The target is ErpA, an iron-sulfur cluster insertion protein from Alphaproteobacteria: MQLPPKVTERAFARLAEIGAGDQGQALRVAVEGGGCSGFQYDIRLDRPAEDDLVLEGGGQKVVVDSVSLPFLEGAVIDFSEELIGARFTIENPNVSSSCGCGTSFAM

The starting design is an 83-residue minibinder: SYSPAERFRLKARAFLAFRDDPEAAGFIFKILVDAFEEVLREYRRGRVSEEELREAKRMAREVLREPIRDRRLRRRLERLLRQ

In silico complex, binder last:
Amino acid sequence: MQLPPKVTERAFARLAEIGAGDQGQALRVAVEGGGCSGFQYDIRLDRPAEDDLVLEGGGQKVVVDSVSLPFLEGAVIDFSEELIGARFTIENPNVSSSCGCGTSFAM
Amino acid sequence: SYSPAERFRLKARAFLAFRDDPEAAGFIFKILVDAFEEVLREYRRGRVSEEELREAKRMAREVLREPIRDRRLRRRLERLLRQ
């Protein structure tokens, strides 16, 4: 498995559709402790910070802070319309189980 | 891409940042020990400098000053440091 994580063309295309890059925004993906299964993702629009890893595509950016980055080794950041209310998704090979909402997980 | 030494440093820093969260710290410690072993392996192959190894060892010692629940993995890192 490797760093950095991958971002699909579909995820970048969705960011372009909502105009994130035009507003100086990026998709921030962070991992925090304390979710119902021990961990949770924080996925939101945010301005890039100086020490972020920046992944670029199609004029759009995805950012990951250096502390979250090891949790995302081998992960794929995508966008799915199959879920209730289409959303950004994380496929993470390090996850052993996840909560039904898809934002909390155990490793 | 990230070098073996850089991958270890990222994991060591993440461990210290999450040290007060036992679940997160426990996960990071597991992958940190494997990353340190890779640093040693790549050093023997001439792909990690002596300076990079020295810094990795310094950070590993800093990690070991923190509470670590998995005593077996703690001892594994201690043994790797003596190499």

The site on ErpA includes a helical stretch (Leu69, Pro70, Phe71), strand residues such as Val31 and Phe39, and loop residues such as Leu3, Pro4, Gly38, Val67, Glu73 and Asn94. All structures and binding outcomes here are computed rather than measured, and may be mistaken. Each variant makes one swap in the parent sequence, meaning the best binder so far.

The starting design has no reliable placement on ErpA, so the contacts of its Ala14, in helix 1, are unknown. By your best estimate, does swapping Ala14 to Ile strengthen, weaken or preserve binding?

Result: Weakens, by this estimate. The variant cannot be placed reliably either, so contacts offer no explanation. Ala14 stays.

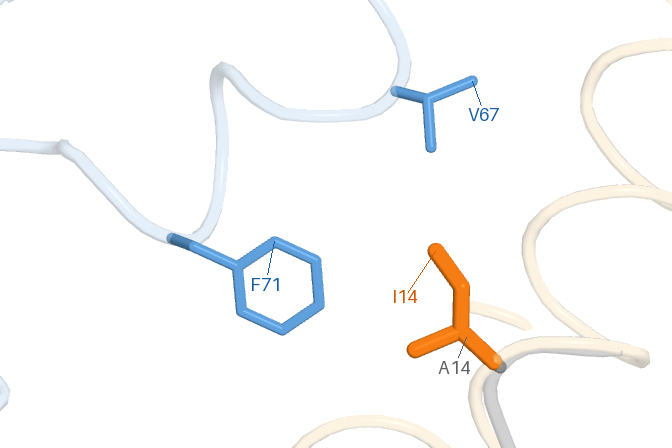
Ala14 to Ile, with the old binder overlaid on the new pose, the old side chain gray, the new one orange, and target Val67 and Phe71 blue. These views use one predicted model apiece and draw its polar contacts as dashes; the text follows the consensus of the predictions, so the two can differ.

Binder Ile28, in helix 2, likewise has no assignable contacts. Does Ile28 to Val give better predicted affinity than the parent sequence has?

Result: Yes, better predicted affinity. The binder now settles into place, with Val28 against target Phe71. Isoleucine's extra carbon may have been awkwardly positioned for that fit. Val28 is carried forward.

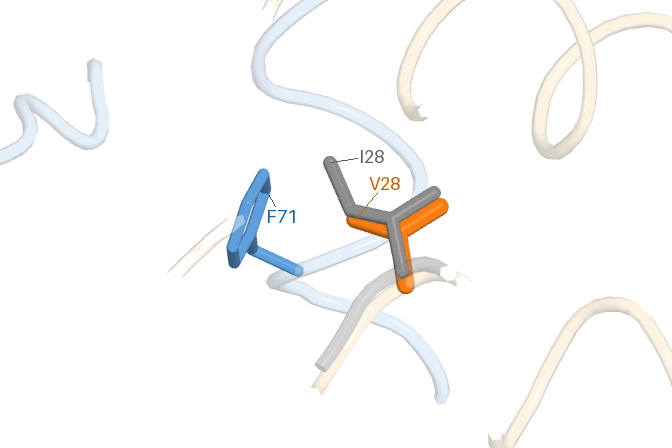
Ile28 to Val, beside target Phe71.

Binder Phe18, in helix 1, rests against target Val67 and Phe71. Does Phe18 to Ile weaken or strengthen the binder's grip?

Result: Greatly weakens the modelled grip, leaving no dependable binding position. Isoleucine is also hydrophobic, but probably cannot match the ring's reach and flat face. Phe18 stays.

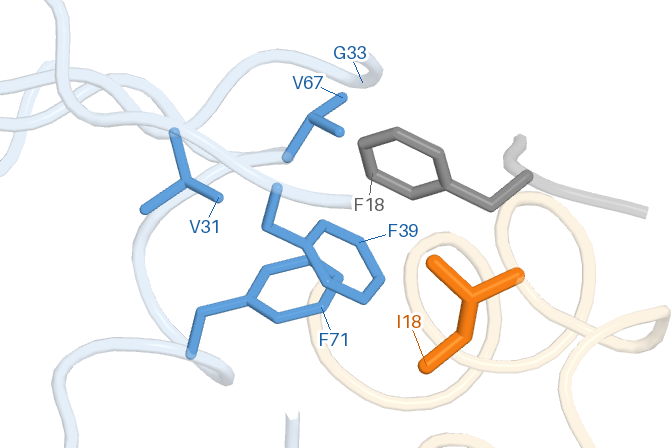
Phe18 to Ile, with target Val31, Phe39, Val67 and Phe71.

Ser1, in the binder's opening loop, makes no lasting target contact. If the parent sequence acquires Ser1 to Asp, which way does binding move?

Result: Upward, the prediction says. Asp1 meets target Pro4. Elsewhere, binder Glu23 reaches target Gly38, and binder Phe27 leaves target Met107 for Phe39, which binder Ala24 releases. No salt bridge appears, so the gain may come from this reseating. Asp1 is kept.

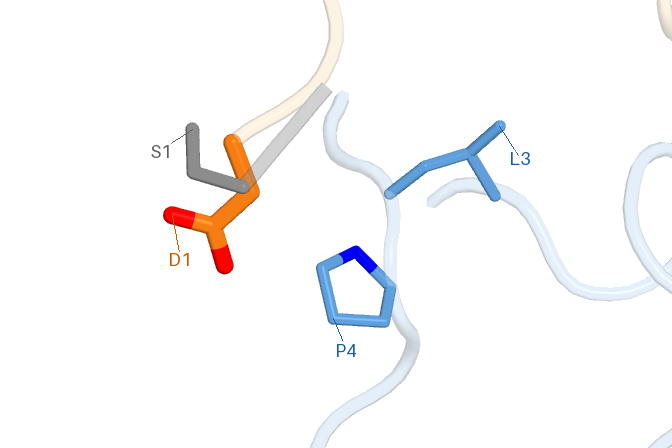
Ser1 to Asp, near target Leu3 and Pro4.

In the same loop, binder Tyr2 lies against target Leu3, Pro4 and Leu69. Would you estimate that Tyr2 to Arg strengthens, weakens or preserves binding?

Result: Weakens it sharply, by this estimate, and the binder's placement becomes uncertain. A flexible, charged side chain probably covers this nonpolar patch less well than a ring. Tyr2 stays.

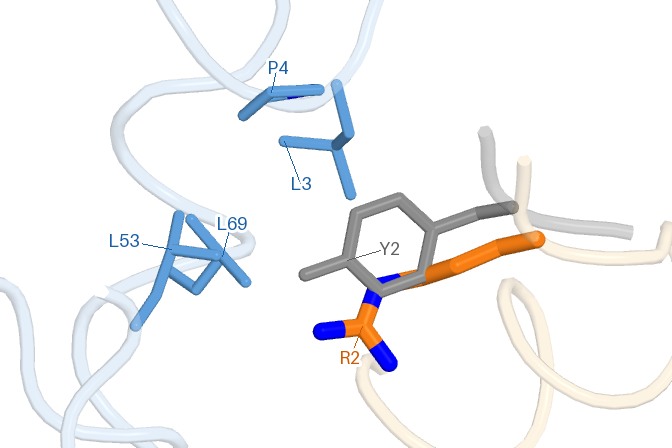
Tyr2 to Arg, overlaid on the parent's pose, with target Leu3, Pro4, Leu53 and Leu69.

Binder Ala14 now sits against target Pro70. Does Ala14 to Tyr improve on the parent sequence's predicted affinity?

Result: No, far poorer affinity is predicted, with no trustworthy docking. Helix 1 likely passes too close to the target here to admit a large ring. The swap is dropped.

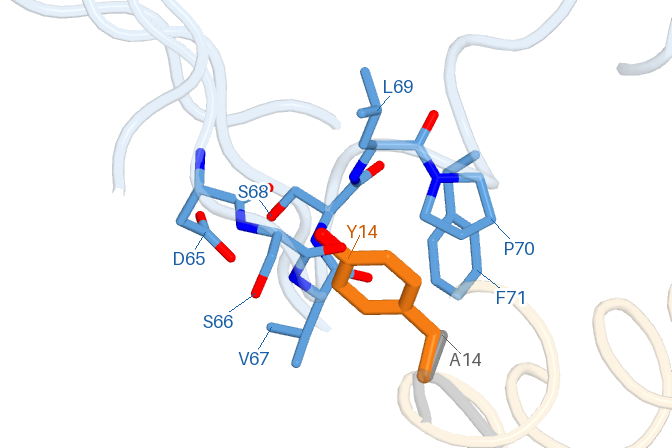
Ala14 to Tyr, overlaid on the parent's pose, with target residues Asp65 through Phe71.

Binder Lys11, in helix 1, touches target Pro70 and forms a salt bridge with target Glu73. Would you say Lys11 to His loosens or tightens the grip?

Result: Loosens the computed grip severely, and the complex becomes ill-defined. Histidine is shorter and mostly uncharged at neutral pH, so it probably cannot sustain the salt bridge. Lys11 stays.

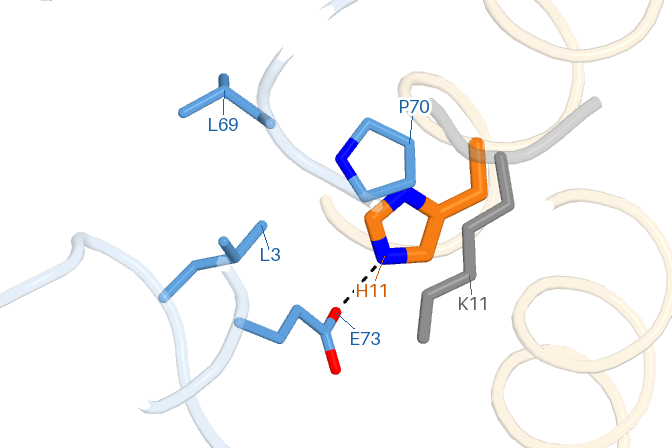
Lys11 to His, with target Leu3, Leu69, Pro70 and Glu73.

Binder Phe18 now contacts target Val31 as well as Val67 and Phe71. Supposing the parent sequence takes Phe18 to Asn, where does binding go?

Result: Steeply downward, as modelled, with no settled placement. A small polar amide seems a poor partner for three hydrophobic side chains. The swap is discarded.

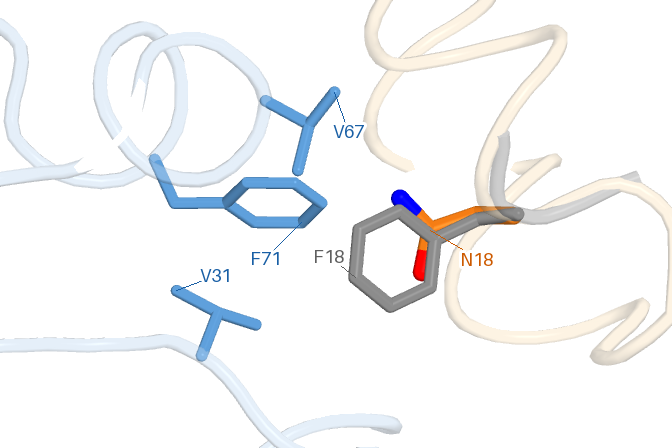
Phe18 to Asn, overlaid on the parent's pose, with target Val31, Val67 and Phe71.

Binder Phe18 to Tyr adds a hydroxyl to the ring that touches those same three target residues. What is your estimate: stronger, weaker or unchanged binding?

Result: Much weaker, by this estimate, and the binder cannot be positioned with confidence. The hydroxyl may crowd the patch or be buried without a hydrogen-bond partner. With isoleucine and asparagine, this suggests that both shape and nonpolarity matter. Phe18 remains.

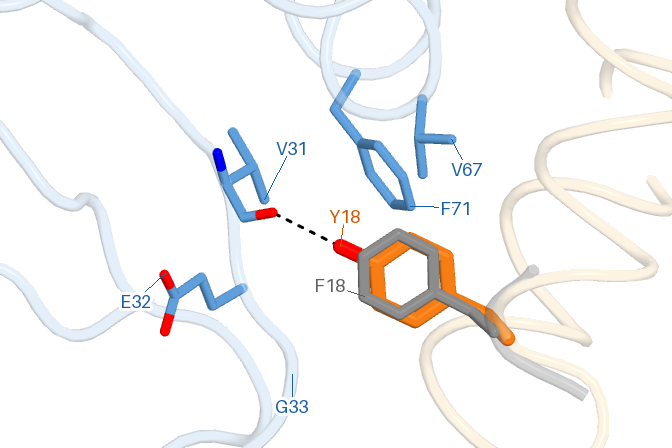
Phe18 to Tyr, with target Val31, Gly33, Val67 and Phe71.

Binder Tyr2 still covers target Leu3, Pro4 and Leu69. Does Tyr2 to Ile give better expected affinity than the parent sequence?

Result: No, much poorer expected affinity, and no reliable pose. Since both arginine and isoleucine lose, the patch probably favors tyrosine's broad ring, with hydrophobicity alone insufficient. Tyr2 remains.

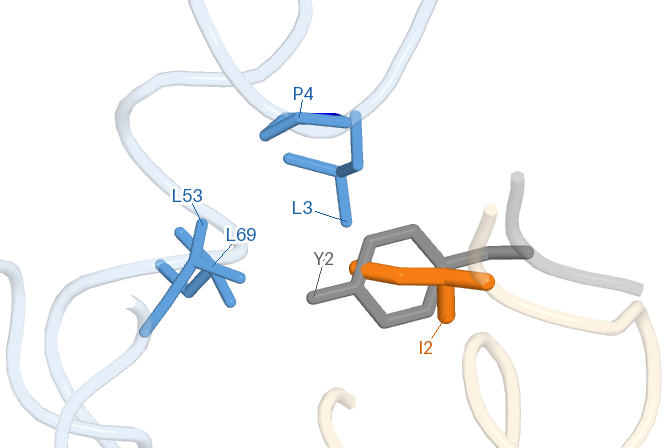
Tyr2 to Ile, with target Leu3, Pro4, Leu53 and Leu69.

Binder Leu10, in helix 1, only grazes target Leu3, Ser66, Leu69 and Pro70. Does Leu10 to Asp weaken or strengthen the grip?

Result: Weakens the predicted grip drastically, leaving the docking unresolved. Even with such light contact, a carboxylate may pay heavily for shedding water beside a mostly nonpolar surface. Aspartate is also a poor helix former. Leu10 stays.

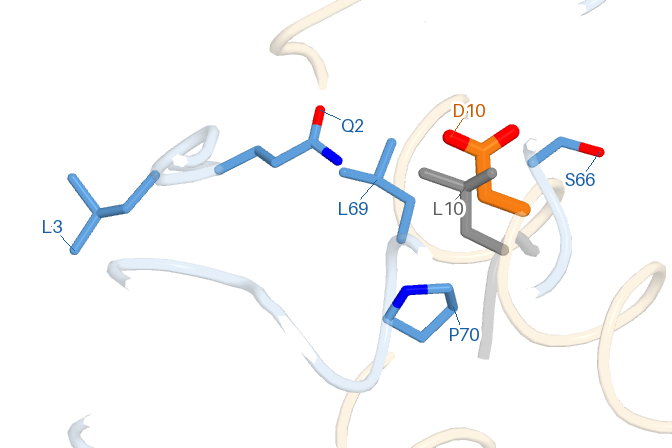
Leu10 to Asp, with target Leu3, Ser66, Leu69 and Pro70.

Binder Ala14 still presents its methyl group to target Pro70. If the parent sequence acquires Ala14 to Lys, in which direction does binding move?

Result: Far downward, by computation, with no clear binding position. Though flexible, lysine is probably too large, like tyrosine, and its charge may add a penalty. The parent sequence is unchanged.

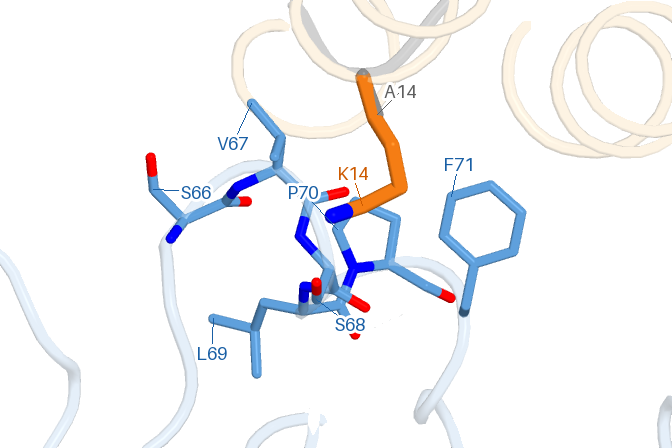
Ala14 to Lys, overlaid on the parent's pose, with target residues Ser66 through Phe71.

Binder Asp1 leans on target Pro4. Do you expect Asp1 to Gly to strengthen, weaken or preserve binding?

Result: Weakens, by this estimate. Gly1 holds no steady contact, and binder Glu23 and Phe27 lose target Gly38 and Phe39, respectively. Binder Tyr2 gains target Leu53, and binder Leu10 settles onto target Ser66 and Leu69, apparently without making up for the helix 2 losses. Asp1 stays.

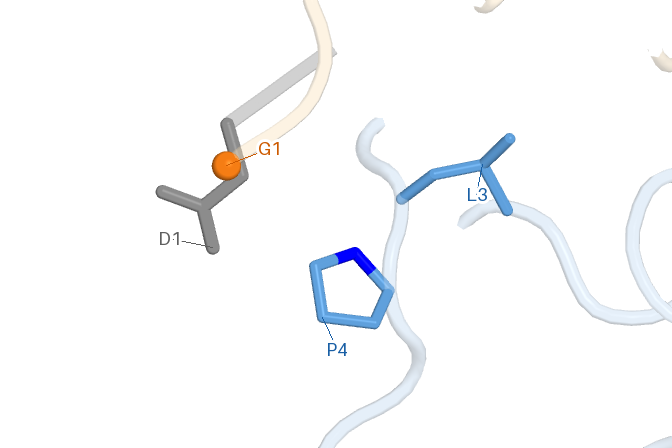
Asp1 to Gly, near target Leu3 and Pro4.

Unlike the starting design, the parent sequence carries Asp1 and Val28, and places Ala14 against target Pro70. Does Ala14 to Ile improve predicted affinity in this setting?

Result: No, far poorer predicted affinity, and the defined pose disappears. Aromatic, charged and aliphatic replacements all lose here, pointing to size as the likely constraint. Ala14 remains.

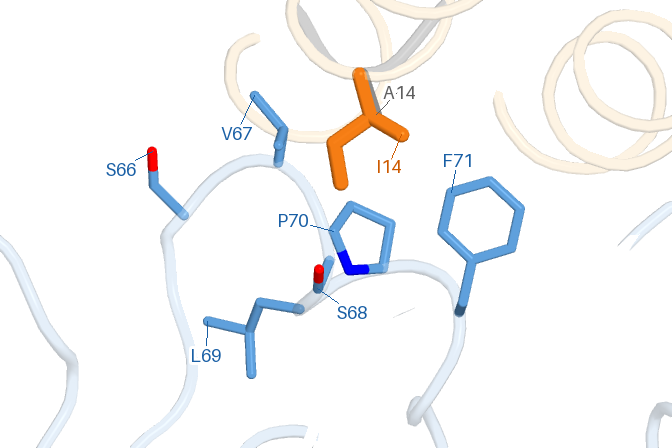
Ala14 to Ile, overlaid on the parent's pose, with target residues Ser66 through Phe71.

Binder Val28 touches target Phe71. Would you say Val28 to Met weakens or strengthens the grip?

Result: Strengthens it, as modelled. Met28 keeps target Phe71 and adds Pro70. Since valine outperforms isoleucine, size alone is an unlikely explanation. Methionine's unbranched, flexible chain probably extends where isoleucine fits poorly. Met28 is carried forward.

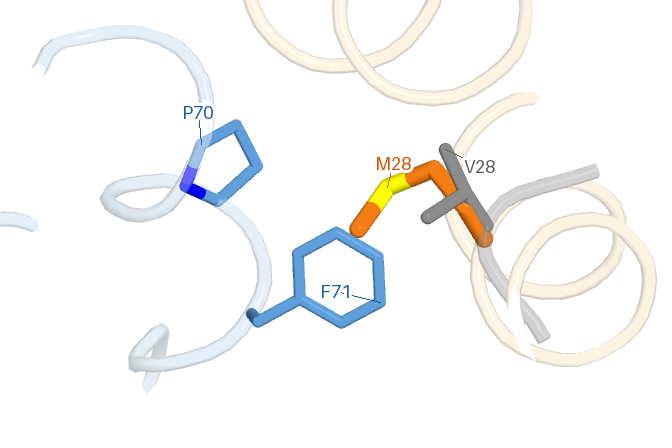
Val28 to Met, beside target Pro70 and Phe71.

Binder Ala35, in helix 2, has no persistent target contact. Supposing the parent sequence takes Ala35 to Gly, which way does binding move?

Result: Upward, the prediction says. Gly35 makes no steady contact either, but binder Arg7 gains a salt bridge with target Glu73, and binder Ile31 meets target Asn94. Glycine usually destabilizes helices, and local contacts do not explain the gain. Perhaps losing the methyl lets the helices shift. Gly35 is kept.

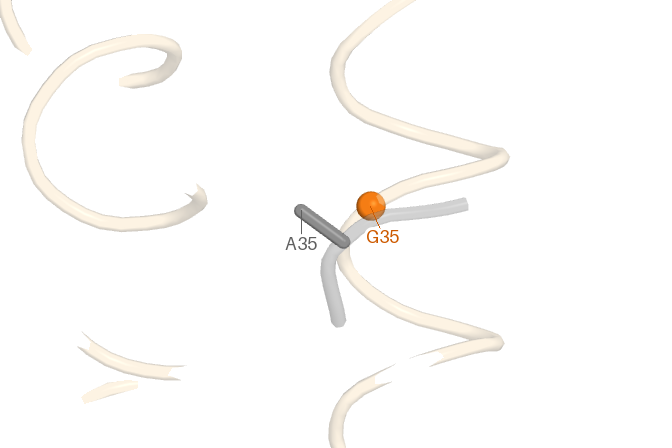
Ala35 to Gly, with no target residue close enough to be drawn.

The best design overall carries Asp1, Met28 and Gly35. It is predicted to bind far better than the start, through a confidently modelled interface: DYSPAERFRLKARAFLAFRDDPEAAGFMFKILVDGFEEVLREYRRGRVSEEELREAKRMAREVLREPIRDRRLRRRLERLLRQ

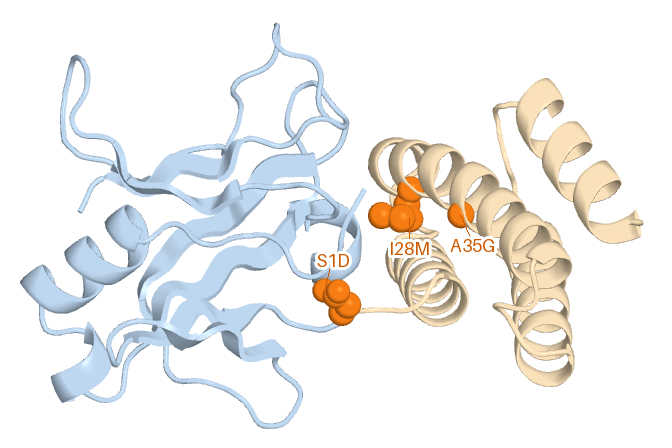
The final complex, with the target pale blue, the binder pale orange, and side chains that differ from the start as orange spheres.

The predictions favor a binder that fits closely over ErpA's nonpolar surface. Binder Phe18 supplies a plain aromatic ring for target Val31, Val67 and Phe71, and binder Tyr2 a broad ring for target Leu3, Pro4 and Leu69. Flexible Met28 spans target Pro70 and Phe71, while nonpolar Leu10 also meets Pro70. The binder's positively charged Arg7 and Lys11 pair with target Glu73. Though untested by swaps, binder Phe27 contacts target Phe39, Phe71 and Asn94, and binder Ala24 makes a backbone hydrogen bond with target Gly38.

They also favor a small alanine at binder position 14, along with Asp1 and Gly35, whose benefits may be indirect. They disfavor bulk at 14, a negative charge at 10, a shorter and mostly neutral residue at 11, loss of the ring at 2 or 18, and even one added hydroxyl at 18.